Substitutions in a minibinder against an AraC effector-binding domain

The target was the AraC effector-binding domain-containing protein from Jiulongibacter sediminis.

Target sequence: MQNPRIENISPKKLVGMMMPMSFQNHNPGPLWSKFMPLRNTIQHRIDHRFVSLQRSPEGLLMSEYTPSTIFEKWALVEVSAFENIPEGMKSFELTEGYYAVFRHVGNTPQGFMKSIGYILNEWLPSSGFHLDNRPHFEVLDEKYDRLNPASEEDIWIPIKK

Starting binder sequence: MKKVKKFLKKLPKTGNPKEAVKIFFAELKKVKKRAEKDEEAKEELELLEKSFLAIILGIRPSF

The two are predicted to dock like this:
């Protein structure tokens, strides 16, 4: 895996859909199947990228997690303004801050787990940064293709000094 | 700490995300029990909690 770039982002506005999921029943297919046909109803979309975002339950310690713990999965696109949000969709505000951004290649769950494992257990401990308590997410651009072993995407890891 | 780092490196090799989740939580339960009485196990527990739960939460979209 290549070395990351470090990004300091301004606040971002996003619109999309959320479904609750658990670790043992993690299945984002229904979320994306519902979202994708409606993506063109979103006003003020700034580009063609998608954001896949995960948000932990507020106030639940990681020590309390079980396979049945419910977390939020979001399918989102970035917008310049929140206007006329489609029925069944919600706004999401991503706060400013630093991220380590890693280019991931592959279309398999095993490859993704390997990349995340490298990031968190090998790169991050020696990086001089710490995980920050903000959502992590993936950014999907034109090179994303779930059926192609050469698929590419960005993994965004929230970091702090 | 060596044991937990080795465990985390082997976990993606299962090839099955659902099985990997099951194996991870089984290991977490074992380390939690040891950490009730063992300071080294408390550090191992912290590593497990911070490291792999983020991996599980980052599982890719299916479109």
């Amino acid at each position: 895996m290549q070395n990351p770039r470090i990004e300091n982002i301004s606040p971002k506005k996003l619109v999309g859909m959320m479904m609750p999921m658990s670790f043992q029943n993690h299945n984002p297919g229904p979320l994306w199947s519902k979202f994708m046909p409606l993506r063109n109803t979103i006003q003020h979309r700034i580009d063609h990228r998608f954001v896949s975002l995960q948000r932990s339950p507020e106030g639940l310690l990681m020590s309390e997690y079980t396979p049945s713990t419910i977390f939020e999965k979001w399918a989102l696109v970035e917008v310049s303004a929140f206007e006329n949000i489609p029925e069944g969709m919600k706004s999401f505000e991503l706060t400013e801050g630093y991220y380590a951004v890693f280019r991931h290649v592959g279309n398999t769950p095993q490859g993704f787990m390997k990349s995340i494992g490298y990031i968190l257990n090998e790169w991050l401990p020696s990086s001089g940064f710490h995980l920050d308590n903000r959502p992590h997410f993936e950014v999907l651009d034109e090179k994303y293709d779930r059926l192609n072993p050469a698929s590419e995407e960005d993994i965004w890891i929230p970091i702090k000094k | 700490m060596k044991k937990v780092k080795k465990f985390l490196k082997k976990l993606p090799k299962t090839g099955n995300p659902k099985e990997a989740v099951k194996i991870f939580f089984a290991e977490l339960k074992k380390v939690k029990k040891r950490a009730e009485k063992d300071e080294e196990a408390k550090e191992e527990l912290e590593l497990l909690e911070k490291s792999f739960l983020a991996i599980i939460l980052g599982i890719r979209p299916s479109f």

Every structure and binding outcome described here was predicted by computation, and none was measured in an assay.

1. We begin with Leu28Arg, in the binder's second helix, where leucine had no lasting contact with the target. Predicted binding was preserved, and the starting design remained the baseline, the best design so far. Arginine hydrogen-bonded to the backbone of target Met62 and Tyr65, but contacts lost elsewhere may have offset that.

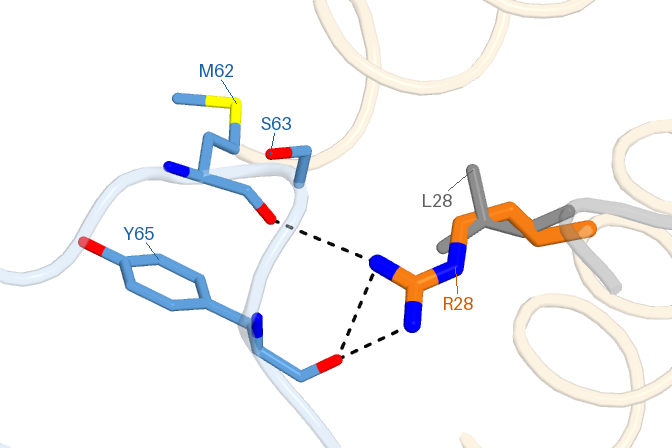
Leu28Arg beside target Met62, Ser63 and Tyr65, with the old side chain gray, the new one orange and target residues blue. The close-ups each come from a single predicted structure, whose polar contacts are dashed; the text follows the consensus of the predictions, so the two can differ.

2. Phe25Met replaced a ring in the same helix that lay against target Phe23, Tyr65, Thr66 and Pro67. This was probably a worse binder, by prediction. The complex could not be modelled reliably; presumably flexible methionine suited this aromatic patch less than a flat ring did.

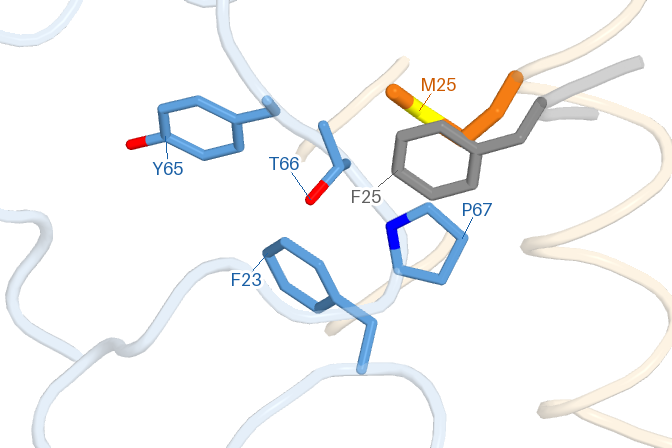
Phe25Met with target Phe23, Tyr65, Thr66 and Pro67.

3. Phe25Met was then paired with Leu8Tyr, in the first helix, where leucine rested on target Asn121. Together they greatly weakened predicted binding, and the binder's placement was uncertain. The drop exceeded that of Phe25Met alone, suggesting that the bulkier tyrosine added a cost.

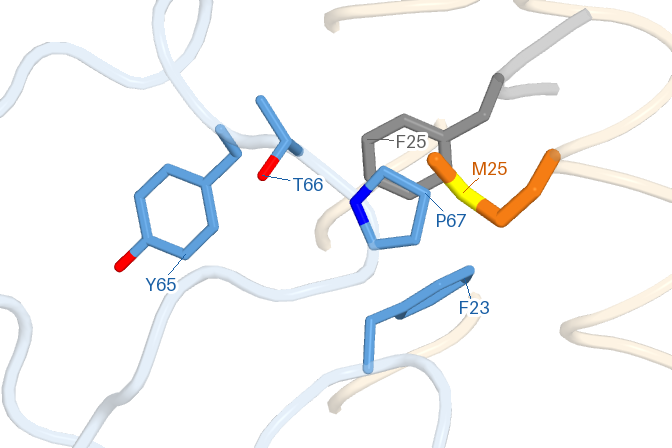
Phe25Met near target Phe23, Tyr65, Thr66 and Pro67.

4. Next came Leu47Phe and Pro61Leu. Leu47, in the third helix, grazed target Asn121; Pro61, in the binder's tail, met target Trp32 and Leu140 and made a backbone hydrogen bond to Tyr144. Predicted binding strength seemed lower than for the baseline. No trustworthy arrangement emerged. Proline may have held the tail in shape, though either substitution could have been responsible.

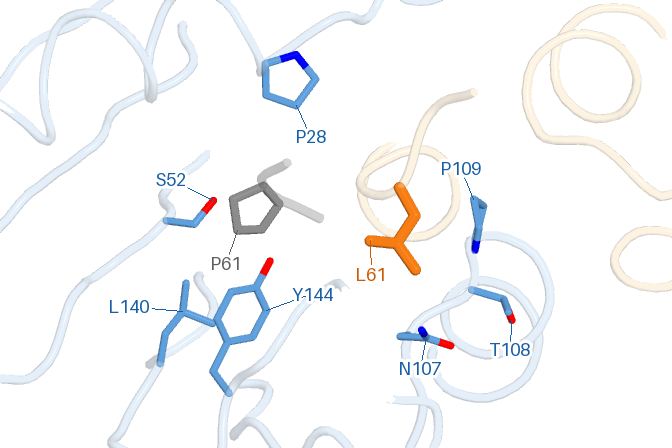
Pro61Leu, overlaid on the earlier pose, near target Pro28, Leu140 and Tyr144.

5. Phe25Val and Pro61Ile put branched side chains in place of the rings facing target Phe23 and Trp32, respectively. The modelled interaction lost a great deal of strength against the baseline. With no dependable structure, we can only infer that smaller coverage at position 25, a looser tail, or both were to blame.

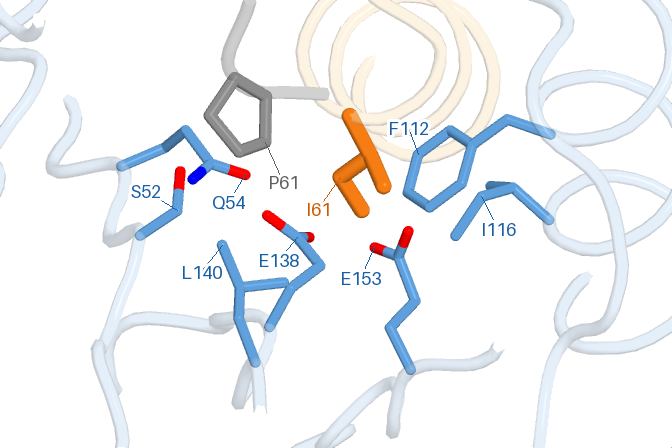
Pro61Ile, overlaid on the earlier pose, near target Phe112, Glu138, Leu140 and Glu153.

6. Ile56Phe changed a third-helix residue touching target Phe23, while Phe63Tyr changed the binder's last residue, which nestled among target Trp32, Met36, Phe50, Leu140 and Tyr144. Predicted binding was diminished, and the pose was unresolved. A hydroxyl might have been unwelcome in that greasy pocket, or a ring too rigid at position 56.

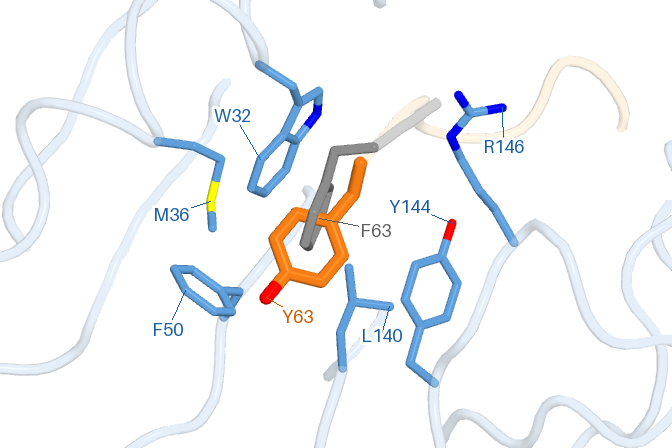
Phe63Tyr among target Trp32, Met36, Phe50, Leu140, Tyr144 and Arg146.

7. Ile55Leu and Ile56Met altered third-helix neighbours that touched target Met113 and Phe23, respectively. The prediction pointed to a better binder, and this became the baseline. Leu55 now met target Phe23. Met56 kept that partner, reached target Gln54, Phe71 and His136, and made a backbone hydrogen bond to Lys73. Removing branches close to the backbone plausibly let both residues settle more comfortably.

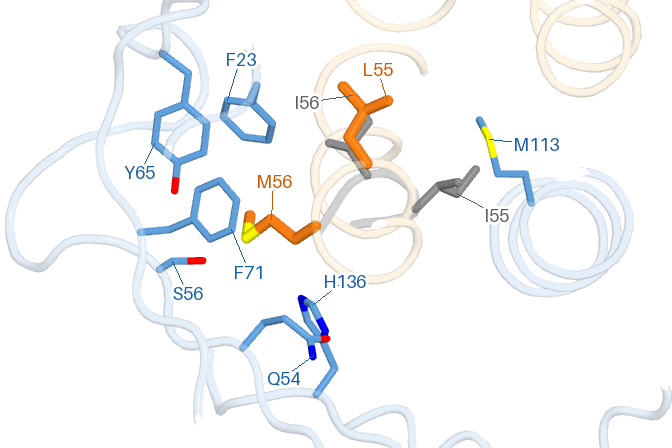
Ile55Leu and Ile56Met with target Phe23, Gln54, Phe71, Met113 and His136.

8. Lys9Arg exchanged positive side chains in the first helix, where lysine only brushed target Glu122. It had essentially no effect on predicted binding and was not retained. Arginine made equally glancing contact, so the choice of charged group apparently mattered little.

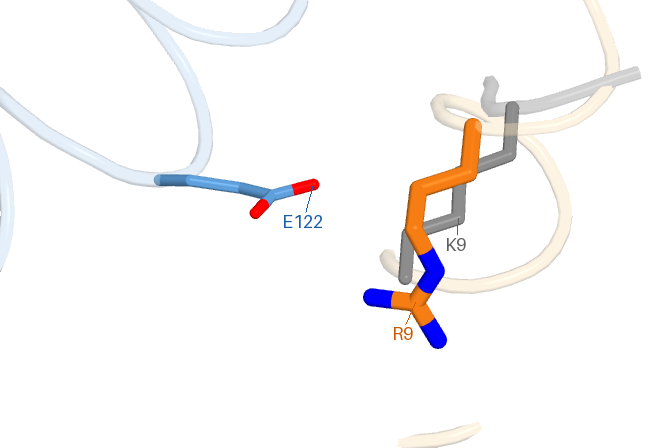
Lys9Arg beside target Glu122.

9. Met56Trp enlarged the side chain lying among target Phe23, Gln54, Phe71 and His136. Binding appeared weaker than the baseline's in the model. Tryptophan reached target Ser56 and Tyr65 but gave up Phe71 and the backbone bond to Lys73, while binder Leu57 and Ile59 also lost contacts. The rigid bulk probably disturbed its neighbours.

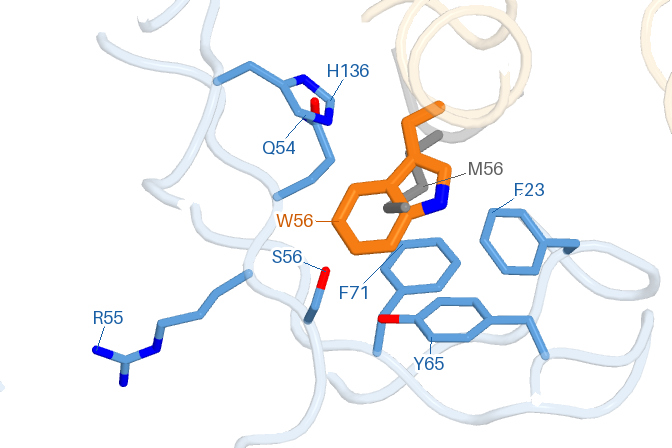
Met56Trp with target Phe23, Gln54, Ser56, Tyr65, Phe71 and His136.

10. Leu55Ile restored the original residue where leucine leaned on target Phe23. The computed interaction lost strength against the baseline. Isoleucine still touched Phe23, but binder Met56 lost its contact with target Gln54 and its bond to Lys73. Leucine therefore mattered in its own right, perhaps by helping to position the methionine.

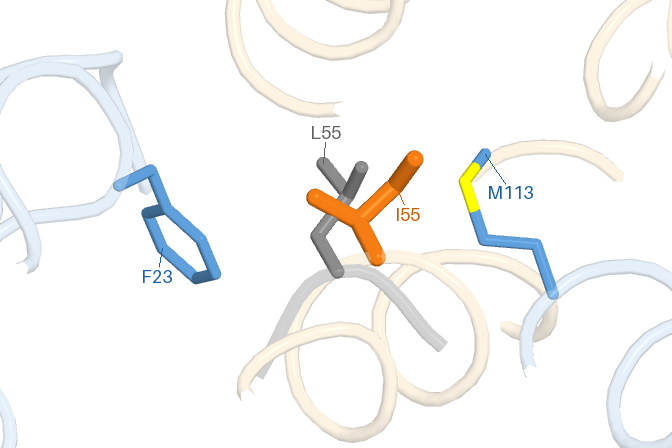
Leu55Ile with target Phe23 and Met113.

11. Lys32Gln removed the charge from a second-helix residue that hydrogen-bonded to the backbone of target Ser63. Expected binding was diminished. Glutamine kept that bond, so the local contacts did not explain the result, although binder Glu49 and Ile59 lost contacts elsewhere. Lysine's charge or reach may have helped.

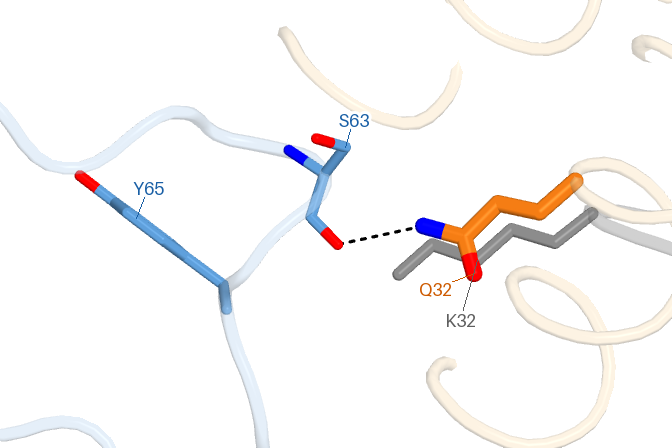
Lys32Gln beside target Ser63 and Tyr65.

12. Leu11Trp, at a first-helix position with no stable target partner, accompanied Phe25Val, which removed the ring against target Phe23, Thr66 and Pro67. This was predicted to be a far worse binder, with no convincing placement. Both variants carrying Val25 had now fared badly, implicating valine without isolating it.

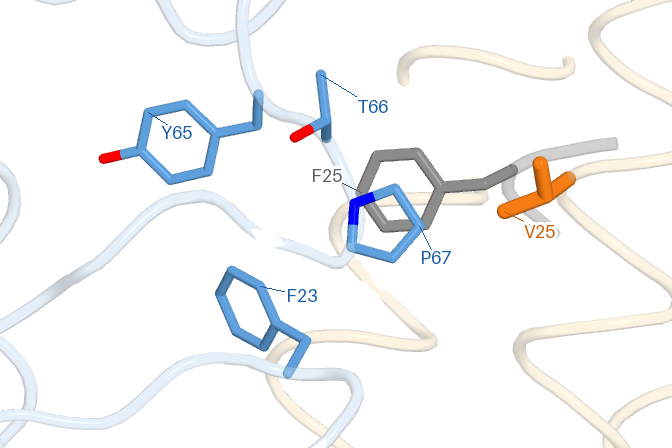
Phe25Val with target Phe23, Tyr65, Thr66 and Pro67.

13. Phe25Pro replaced that same ring on its own. It sharply weakened predicted binding, again leaving the pose in doubt. Proline probably strained the helix, besides lacking the aromatic face that methionine and valine also lacked.

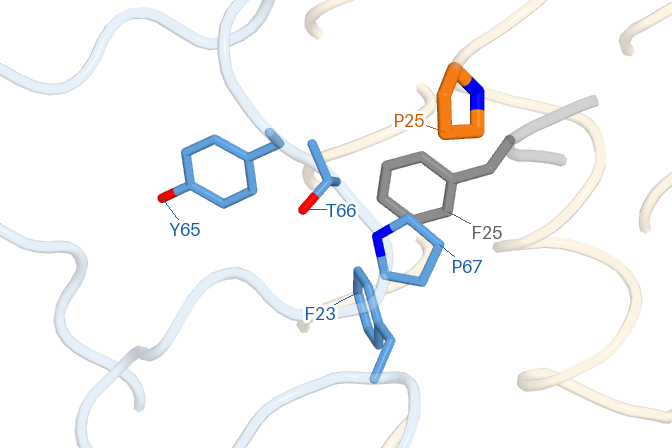
Phe25Pro against target Phe23, Tyr65, Thr66 and Pro67.

14. Leu28Arg returned alongside Gly58Leu. Leu28 still had no regular partner, and Gly58, just past the third helix, skimmed target Phe112. Predicted binding strength was higher than for the baseline, and both substitutions were carried forward. Arg28 again bonded to the backbone of target Met62 and Tyr65, while Leu58 lay against target His26 and Met113. Since arginine alone had been neutral, leucine's added packing was a plausible cause, but it was never tested separately.

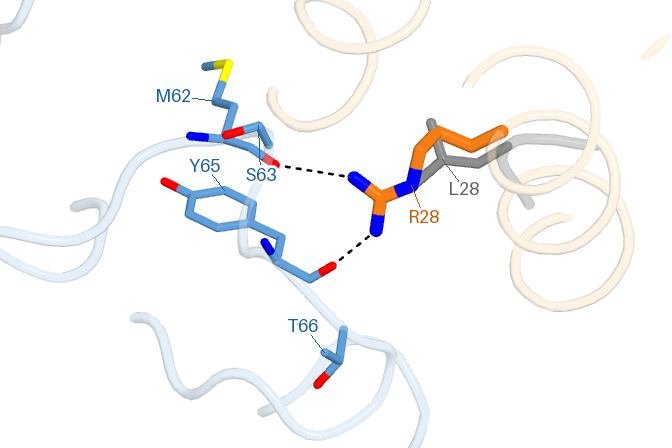
Leu28Arg with target Met62, Ser63, Tyr65 and Thr66.

15. Leu53Gln and Arg60Met came together. Leu53, in the third helix, sat against target Leu120, Leu131 and His136; Arg60, in the tail, touched target Phe112 and formed salt bridges with Glu138 and Glu153. The modelled interaction lost much of the baseline's strength. The binder shifted, leaving Gln53 on target Met62 and Met60 against target Phe112, His136, Phe137 and Glu138. Making a hydrophobic anchor polar and removing a paired charge could each have contributed.

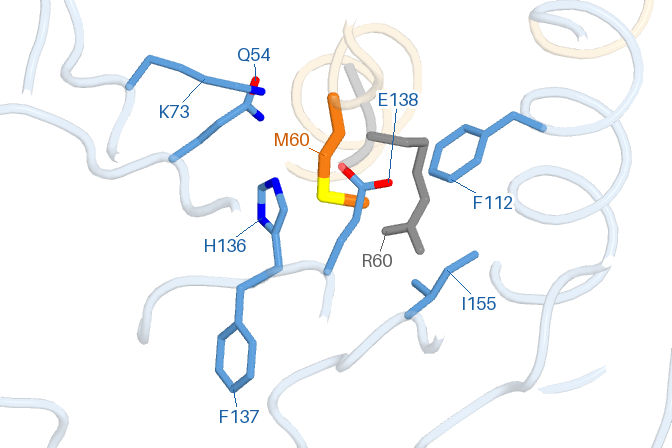
Arg60Met, with the old binder overlaid on the new pose, near target Lys73, Phe112, His136, Phe137 and Glu138.

16. Phe52Ile and Leu53Ile changed adjacent third-helix residues, the first touching target Phe23, Met62 and Tyr65, the second Leu120, Leu131 and His136. Predicted binding was preserved, and the baseline stayed. Ile52 lost Met62, while Ile53 kept its packing partners but not its backbone bond to His136. Staying hydrophobic was apparently sufficient for this pair.

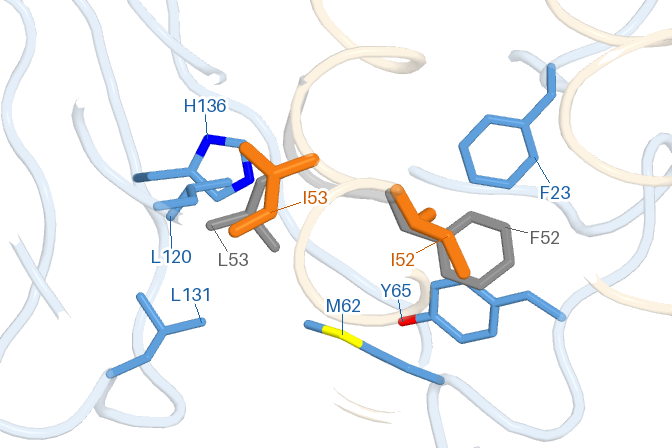
Phe52Ile and Leu53Ile with target Phe23, Met62, Tyr65, Leu120, Leu131 and His136.

17. Phe52Ile, again replacing the ring on target Phe23, Met62 and Tyr65, was combined with Ser62Ala in the tail, where serine's backbone bonded to target Arg146. The prediction indicated a worse binder, which was set aside. Ile52 again lost Met62, and Ala62 only grazed its surroundings. Serine may have steadied the tail, although Ile52 might instead have needed Ile53 beside it.

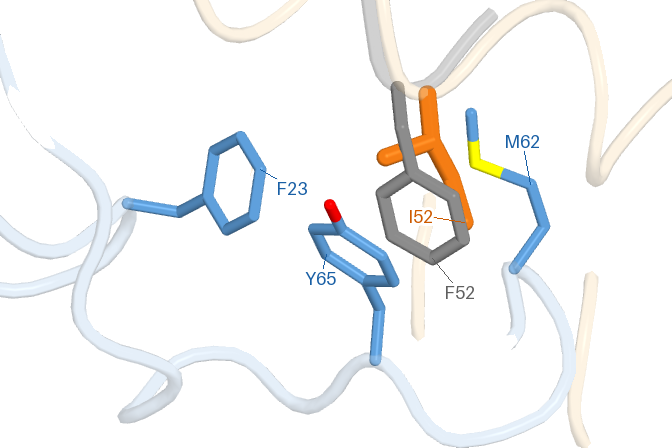
Phe52Ile with target Phe23, Met62 and Tyr65.

18. Ser51Asn lengthened a third-helix residue that by now made only marginal contact with target Leu120 and Asn121. It improved predicted binding and was kept. Asparagine hydrogen-bonded to Asn121, as serine had in the starting design, and the backbone of binder Leu55 and Met56 gained bonds to target His26. The longer amide probably bridged a gap that serine no longer spanned.

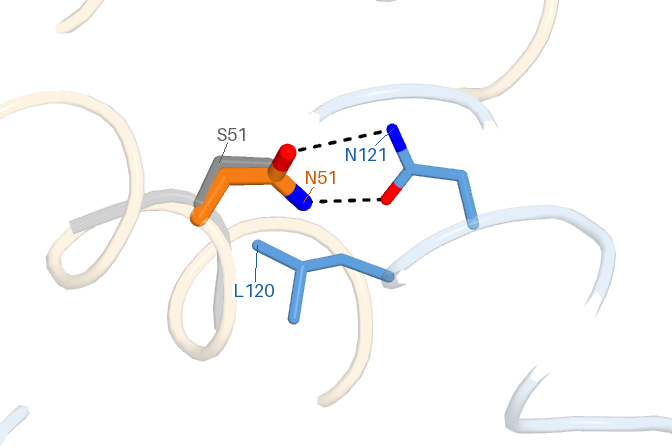
Ser51Asn beside target Leu120 and Asn121.

That variant was the best overall, combining Leu28Arg, Ser51Asn, Ile55Leu, Ile56Met and Gly58Leu. It was predicted to bind far better than the starting design, and its interface was modelled with confidence.

Final binder sequence: MKKVKKFLKKLPKTGNPKEAVKIFFAERKKVKKRAEKDEEAKEELELLEKNFLALMLLIRPSF

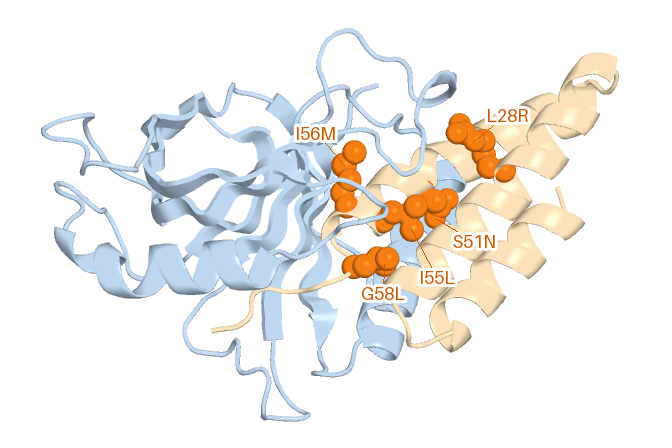
The final complex, with the target pale blue, the binder pale orange and side chains that differ from the start as orange spheres.

So what did this target want? The predictions favored a hydrophobic surface around target Phe23: an aromatic ring at binder position 25, leucine at 55 and flexible methionine at 56. Binder positions 52 and 53 tolerated isoleucine together, while Leu57 and Leu58 covered the target helix bearing Phe112 and Met113. In the tail, the favored designs kept Pro61 and Phe63 against target Trp32 and Leu140, and Arg60 paired with target Glu153, though these were only ever changed alongside other residues.

Among polar residues, the predictions favored asparagine at binder position 51, facing target Asn121, and lysine at 32, facing the backbone of target Ser63. They argued against losing the ring at 25, isoleucine at 55, tryptophan at 56 and glutamine at 32, and against making position 53 polar while removing the charge at 60.